# Varying a helical minibinder against a plant monodehydroascorbate reductase

The target is a putative monodehydroascorbate reductase (NADH) from flowering plants (Mesangiospermae), possibly a single domain of it.

Target sequence: MEVQVDEEPVEKSRVVKVDSLEAWDLSVTEATNQGSPIVVHFTASWCMPSVAMNPFFEELASSYPDVQFLTVDVDEVQEVATRLDIKAMPTFLVMKEGAQVDKVVGANPEEIRKRIDGSVQSIRISLA

Starting binder, 64 residues: SAEAARLREERRKLREFLRQSGVTLRGMKRAGKPSYAIRIDQLEFAREQAPNHLAELERRLAAL

Predicted structure:
């Protein structure tokens, strides 16, 4: 259980850092129960092209309040990266109910926004 | 402006990444350990992203 005493809630950032396999499994379960898609940024601390995407990812998260945004450092949580076959950074993954919907490899904000928006809209239509 | 300062700092960090990762790659390739193969590929891919990223930063800076 994470207790945030005197910390700002998610209003400052809607991006949740997943730092263990356990936290990953909980995040997927919670999103599935809420009917929420997940967008994941796979990064590594040594990888500046990926780290530089952090502000973009924060902006993107603000644009989709109904989507869960996660970040995973592939060196910190190798089991998740292996499970999802993440071989390069940055990689952005869209998921629904634990299944991959789209995978975007590379540090291109315009392409990533386009692909994520298309995937989220497709998910929303299927839920109607 | 604050945006220009953020973009210049990002550009500086990206250039430093290219310098540092180049040194790391040369060291790993020189050592030649099989266990480095995955990290070498990861570093090379990340370095391939940097020129396009730098070009975009220059465009945004020029537009301010």
């Amino acid at each position: 259980m994470e207790v945030q005493v005197d910390e700002e809630p998610v209003e400052k950032s809607r991006v949740v850092k997943v730092d263990s396999l356990e936290a990953w499994d909980l995040s997927v379960t919670e999103a599935t129960n809420q009917g929420s898609p997940i967008v994941v940024h796979f990064t590594a601390s040594w990888c500046m092209p990926s780290v530089a995407m952090n502000p973009f990812f924060e902006e993107l998260a603000s644009s989709y309040p109904d989507v869960q945004f996660l970040t995973v450092d592939v060196d910190e949580v190798q089991e998740v990266a292996t499970r999802l076959d993440i071989k390069a950074m940055p990689t952005f993954l869209v998921m629904k109910e634990g299944a991959q919907v789209d995978k975007v490899v590379g540090a291109n904000p315009e392409e990533i926004r386009k692909r994520i928006d298309g995937s989220v809209q497709s998910i929303r239509i299927s839920l109607a | 402006s604050a945006e220009a300062a953020r973009l210049r700092e990002e550009r500086r960090k990206l250039r430093e990444f290219l310098r540092q990762s180049g040194v790391t790659l040369r060291g790993m390739k020189r050592a030649g350990k099989p266990s480095y193969a995955i990290r070498i590929d990861q570093l090379e891919f990340a370095r391939e992203q940097a020129p396009n990223h730098l070009a975009e930063l220059e465009r945004r800076l020029a537009a301010l």

On the target, loop residues Trp46 and Cys47 lead into a helix carrying Met48, Pro49 and Ala52. Asp75, the Lys87–Met89 loop and the Val105–Pro109 stretch complete a largely nonpolar site, which the binder meets with two helices.

Every structure and binding outcome here is computed, and none is measured. Each variant is built on and compared with the reference, meaning the best design so far, initially the starting binder. Changes always refer to binder residues.

## p.Leu14Trp/p.Phe17Leu/p.Arg39Leu/p.His53Ile

The binder's Leu14 and Phe17 rest on target Met48 and Pro49. Its Arg39 lies against target Trp46 and forms a salt bridge with Asp75, while its His53 grazes target Pro49 and Ala52.

With all four changed, the complex is predicted to form far less readily. No reliable pose emerges, and the loss cannot be assigned to any one change.

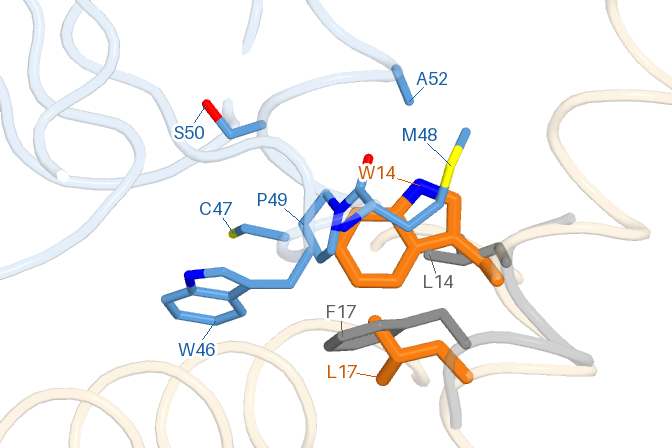
Changes p.Phe17Leu/p.Leu14Trp are laid onto the reference pose near target Met48 and Pro49, with old side chains gray, new ones orange and target residues blue. Throughout, dashed lines are the polar contacts of just the one model drawn; the text goes by what most predictions agree on, which may be fewer bonds.

## p.Phe17Ala

Phe17, on the binder's first helix, covers target Met48 and Pro49. Alanine trims it to a methyl group.

The binder's predicted hold is far weaker, and its position becomes uncertain. Aromatic rings pack well against methionine and proline, and alanine probably leaves that surface uncovered.

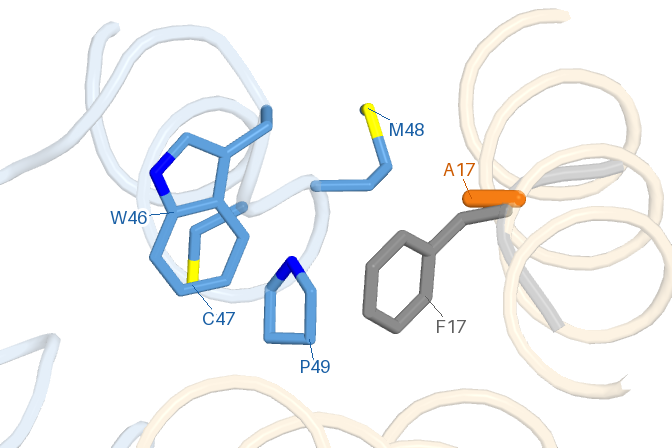
The p.Phe17Ala change is overlaid on the reference pose beside target Met48 and Pro49.

## p.Gln42Tyr

Gln42, on the binder's second helix, sits against target Trp46 and Met89.

For the tyrosine variant, we'd expect binding to be far weaker than the reference's. It has no dependable pose. Although these neighbors might seem to welcome a ring, the space may fit only a slimmer, more flexible side chain.

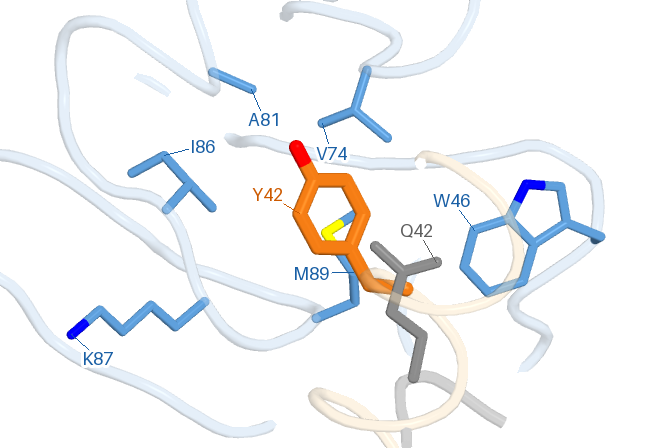
The p.Gln42Tyr change is shown with target Trp46, Lys87 and Met89.

## p.Phe17Leu

Leucine keeps binder position 17 hydrophobic but removes the ring that lies on target Met48 and Pro49.

The modelled complex forms far less readily, with no settled arrangement. Hydrophobicity alone seems insufficient, perhaps because leucine lacks phenylalanine's reach and flat face.

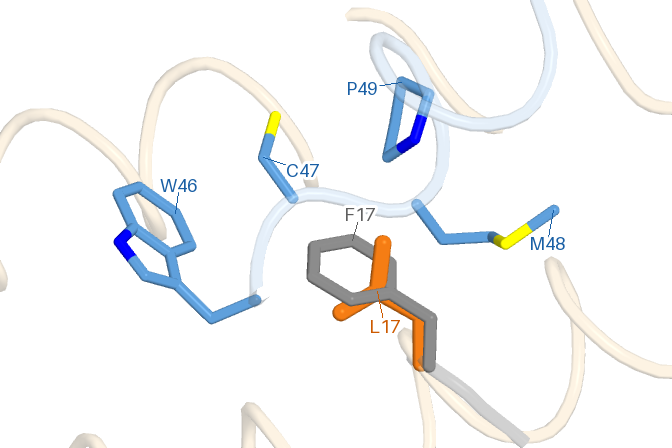
The p.Phe17Leu change is placed on the reference pose near target Met48 and Pro49.

## p.Arg39Thr

Arg39, on the binder's second helix, runs along target Trp46 and pairs with Asp75. Threonine is short and uncharged.

The predicted hold is about the same, so the reference stays. However, the binder adopts a different pose, with its Thr39 against target Ala52 and Pro55. The tie therefore says little about whether the original pose can do without arginine.

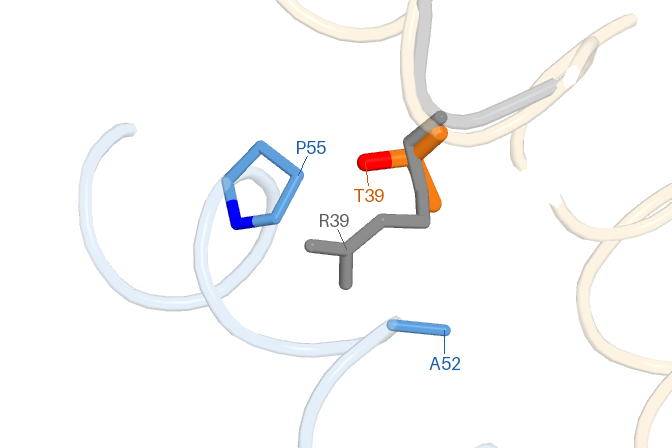
The p.Arg39Thr change appears by target Ala52 and Pro55, with the old binder laid onto the new pose.

## p.Glu10Leu/p.Leu14Val/p.Leu43Met/p.Phe45Asp

The binder's Glu10 touches target Ala52, its Leu14 meets Met48 and Pro49, and its Leu43 meets Trp46. Its Phe45 nestles among target Ala88, Met89, Val105 and Gly106.

We'd expect far weaker binding from this variant, which has no convincing pose. Putting a charged aspartate into a nonpolar patch is a plausible cause, though the other changes may contribute.

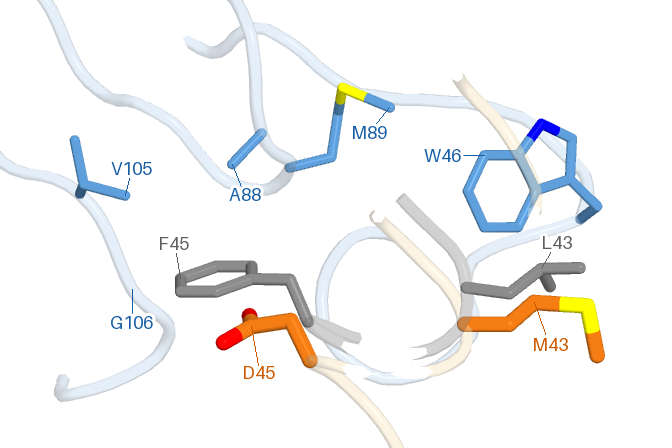
Changes p.Phe45Asp/p.Leu43Met are overlaid on the reference pose near target Trp46, Met89 and Val105.

## p.Glu10Lys/p.Gln42His/p.Leu43Pro/p.Phe45Tyr

This set reverses the charge of binder Glu10, next to target Ala52. It also replaces the binder's Gln42, Leu43 and Phe45, which together span target Trp46, Met89 and the patch around Val105.

The complex is predicted to form far less readily, and the binder cannot be placed reliably. Proline within the second helix may disrupt its backbone hydrogen bonds, but that effect is not isolated.

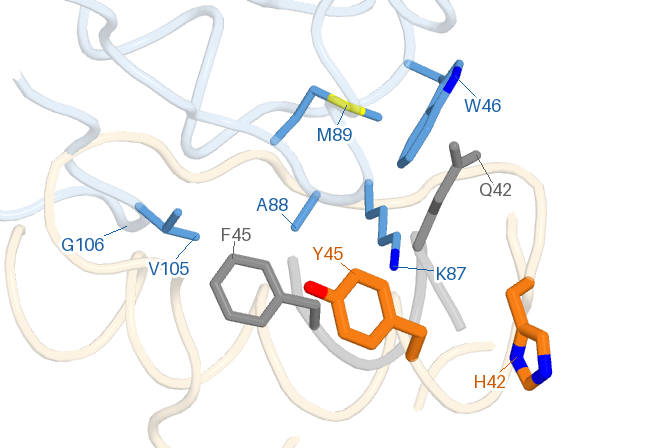
Changes p.Phe45Tyr/p.Gln42His are set on the reference pose by target Trp46, Met89 and Val105.

## p.Ala46Ser

Ala46, on the binder's second helix, only brushes target Trp46, Cys47, Pro49 and Met89. Serine adds a hydroxyl.

The computed hold is far weaker, with no trustworthy pose. Such light contacts don't explain so large a loss, though a hydroxyl might be buried here without a hydrogen-bond partner.

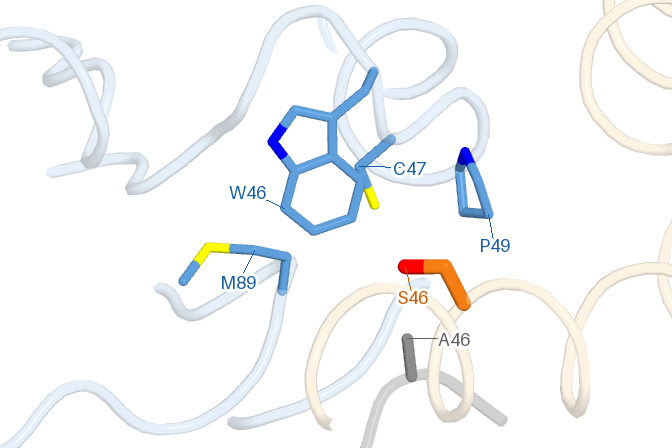
The p.Ala46Ser change is shown among target Trp46, Cys47, Pro49 and Met89.

## p.Phe45Trp

Binder Phe45 fits against target Ala88, Met89, Val105 and Gly106. Tryptophan offers a larger aromatic surface.

We'd expect binding to be far weaker than the reference's. No clear pose remains, which suggests that this patch cannot accommodate the double ring.

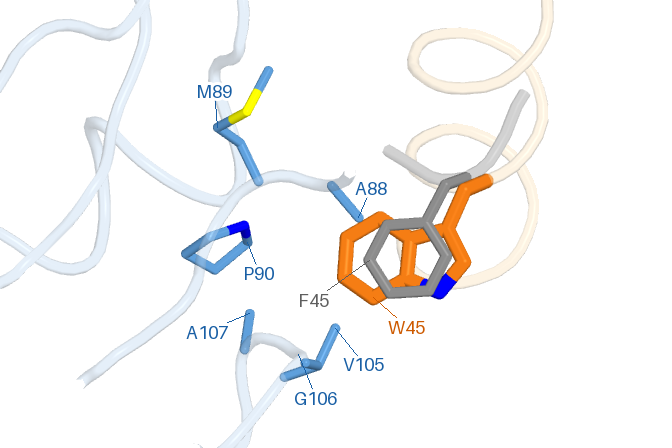
The p.Phe45Trp change is laid onto the reference pose near target Ala88, Met89, Val105 and Gly106.

## p.Arg39Trp

Tryptophan replaces binder Arg39, the partner of target Trp46 and Asp75.

The modelled complex forms far less readily and has no well-defined geometry. Tryptophan cannot make the salt bridge, and its bulk may also rule out the alternative pose seen with threonine.

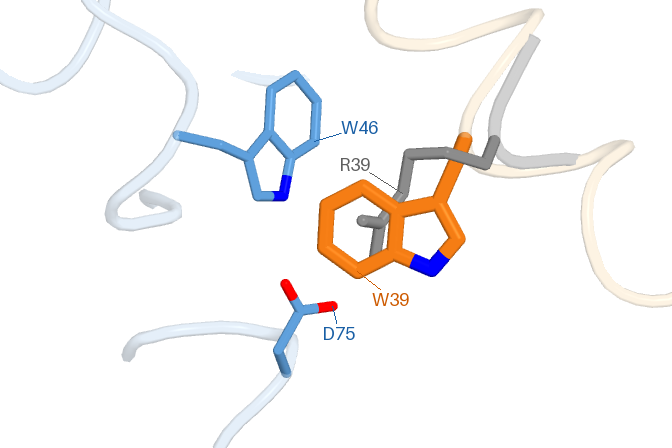
The p.Arg39Trp change is overlaid on the reference pose beside target Trp46 and Asp75.

## p.Leu43Ile

Binder Leu43 leans on target Trp46. Isoleucine is the same size but branches closer to the backbone.

The predicted hold is stronger, and this variant becomes the reference, carrying p.Leu43Ile forward. The new side chain still meets target Trp46, so the contact alone doesn't explain the gain. Its shape may simply sit better against the ring.

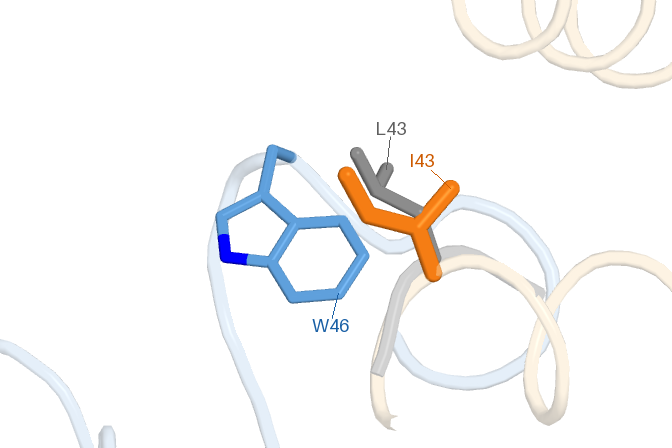
The p.Leu43Ile change is shown beside target Trp46.

## p.Glu10Ala/p.Lys13Gln/p.Ile38Arg/p.Arg39Thr

Binder Glu10 and Lys13 touch target Ala52 and Met48, respectively. The binder's Ile38 makes no lasting contact, while its Arg39 engages target Trp46 and Asp75.

Here we'd expect far weaker binding than the new reference's, and no pose is reliable. Since p.Arg39Thr alone is roughly neutral in the starting binder, the loss may come from the other changes or from the combination.

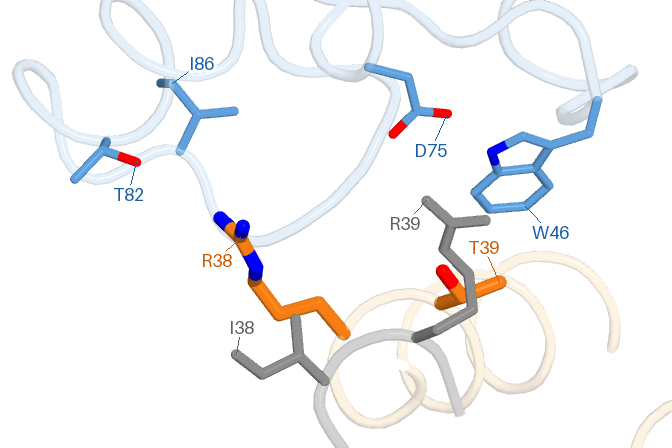
Changes p.Arg39Thr/p.Ile38Arg are placed on the reference pose near target Trp46 and Asp75.

## p.Glu10Asn/p.Lys13Leu/p.Leu14Phe/p.Phe17Ile

These changes resurface the binder's first helix where it meets target Met48, Pro49 and Ala52. In this reference, binder Phe17 also reaches target Trp46.

The complex is predicted to form far less readily, leaving the pose unresolved. That fits the other variants lacking a ring at binder position 17, although any of these changes could contribute.

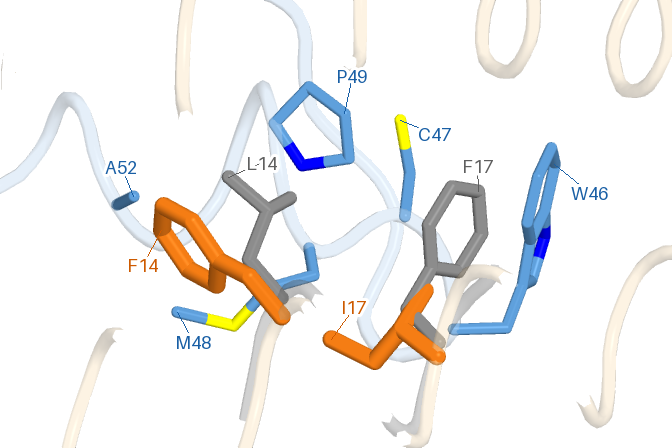
Changes p.Phe17Ile/p.Leu14Phe are overlaid on the reference pose by target Trp46, Met48 and Pro49.

## p.Phe45Trp with Ile43 in place

Tryptophan again replaces binder Phe45 against target Ala88, Met89, Val105 and Gly106, now with isoleucine nearby on the same helix.

The binder's modelled hold is far weaker, with no credible placement. The same result in both backgrounds supports the idea of a size limit here.

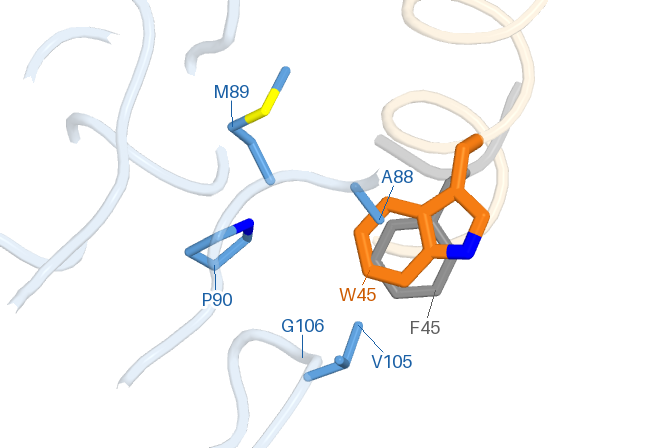
The p.Phe45Trp change is shown with target Ala88, Met89, Val105 and Gly106.

## p.Phe17Trp

Binder Phe17 lies across target Trp46, Met48 and Pro49. Tryptophan enlarges the ring system and adds a hydrogen-bond donor.

We'd expect binding to be weaker than the reference's. The new ring keeps target Met48 and Pro49 and hydrogen-bonds to the backbone of Trp46. However, binder Glu10 and Lys13 lose their contacts with target Ala52 and Met48, so the extra bulk may be nudging the first helix away.

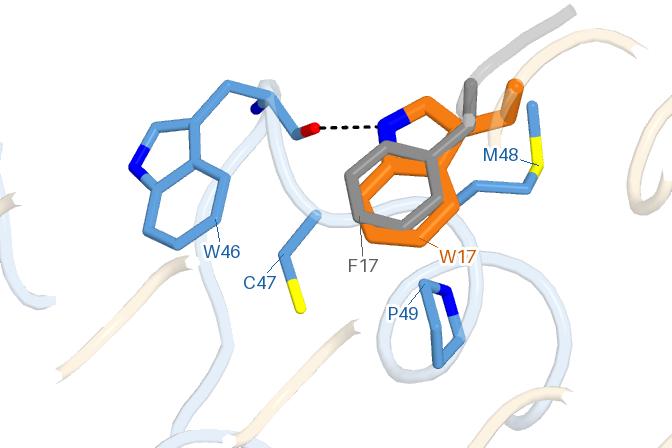
The p.Phe17Trp change appears beside target Trp46, Met48 and Pro49.

## p.His53Leu

His53, farther along the binder's second helix, rests on target Ala52 in this reference.

With leucine there, the complex is predicted to form far more readily. Binder Leu53 settles against target Pro49 and Ala107, nonpolar neighbors that probably suit it better than they suit a polar histidine. The variant becomes the reference, keeping both p.Leu43Ile and p.His53Leu.

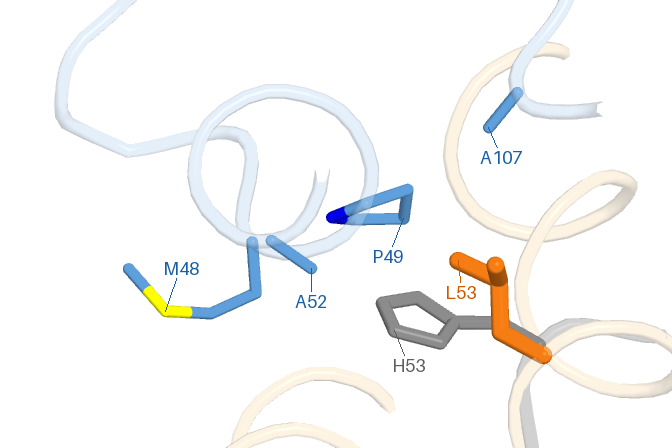
The p.His53Leu change is shown with target Pro49, Ala52 and Ala107.

## p.Phe17His/p.Gln20Glu/p.Ala37Arg/p.Asn52Val

Of these binder residues, only Phe17 touches the target consistently, at Trp46, Met48 and Pro49.

The predicted hold is far weaker. Binder His17 hydrogen-bonds to the backbone of target Trp46 and contacts Cys47, Met48 and Pro49, while the other new residues find no steady partner. Binder Gln49 also stops packing against target Ala107. A smaller, more polar ring may suit this surface poorly, but its share of the loss is unknown.

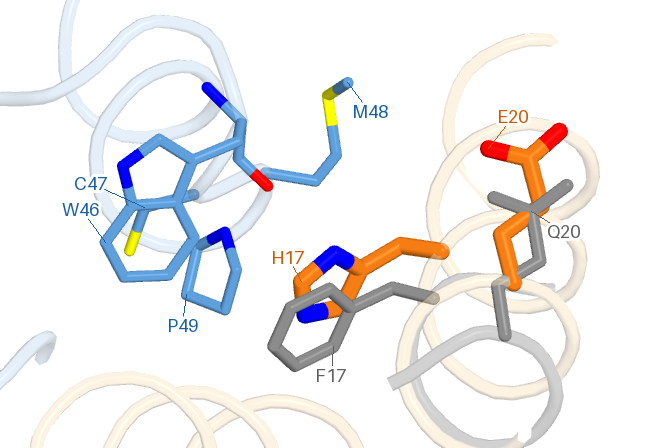
Changes p.Phe17His/p.Gln20Glu are shown with target Trp46, Cys47, Met48 and Pro49.

## p.Glu10Thr/p.Asn52Ile/p.Leu53Pro/p.Glu56Ile

The binder's Glu10 touches target Ala52, and its Leu53 sits on target Pro49 and Ala107. Its Asn52 and Glu56 make no persistent contact.

For this variant, we'd expect stronger binding than the reference's, and all four changes are kept. Binder Ile52 and Ile56 now reach target Asn108 and Pro109, respectively. The binder's Thr10 stays on target Ala52, its Pro53 only skims the surface, and its Gln49 shifts its packing from target Pro49 to Gly106. The extended nonpolar contact may outweigh the loss of leucine, though no single change can take the credit.

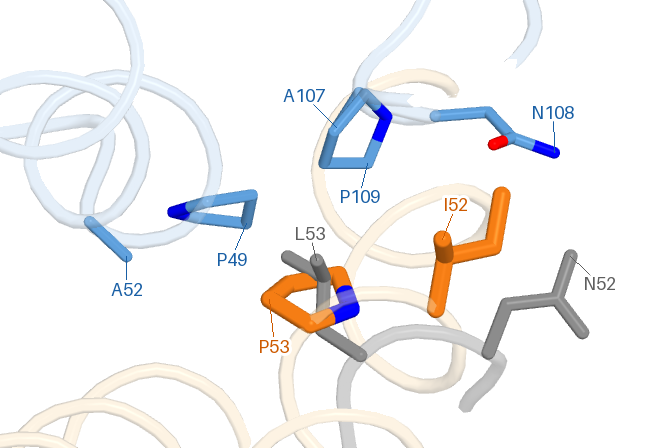
Changes p.Leu53Pro/p.Asn52Ile are shown near target Pro49, Ala107, Asn108 and Pro109.

## The final design: p.Glu10Thr/p.Leu43Ile/p.Asn52Ile/p.His53Pro/p.Glu56Ile

That last variant is the best overall. It is predicted to bind far better than the starting binder, through a confidently modelled interface.

Final sequence: SAEAARLRETRRKLREFLRQSGVTLRGMKRAGKPSYAIRIDQIEFAREQAPIPLAILERRLAAL

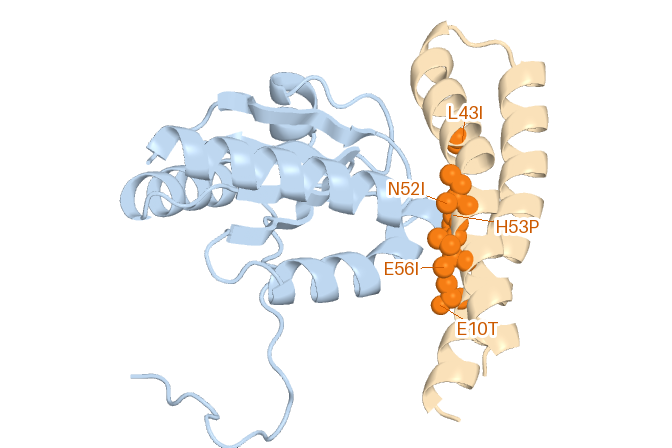
The whole final complex shows the target in pale blue, the binder in pale orange and side chains that differ from the start as orange spheres.

## What this target wants from a binder

The predictions favor a closely fitted nonpolar core with phenylalanine at binder positions 17 and 45. The first covers target Trp46, Met48 and Pro49, flanked by binder Lys13 and Leu14. The second occupies the target's Ala88, Met89, Val105 and Gly106 patch.

Around target Trp46, they favor glutamine at binder position 42, isoleucine over leucine at 43, and alanine over serine at 46. Binder Arg39 supplies the salt bridge to target Asp75 in this pose, and binder Gln49 hydrogen-bonds to the backbone of target Ala107. Farther along, nonpolar side chains at binder positions 52, 53 and 56 appear to suit the target's Ala107–Pro109 stretch, although only leucine at 53 is tested alone.

The predictions argue against losing the ring at binder position 17, using tryptophan at 17, 39 or 45, placing tyrosine at 42, or adding a hydroxyl at 46. They favor preserving the size and character of the core side chains while extending nonpolar contact along the second helix.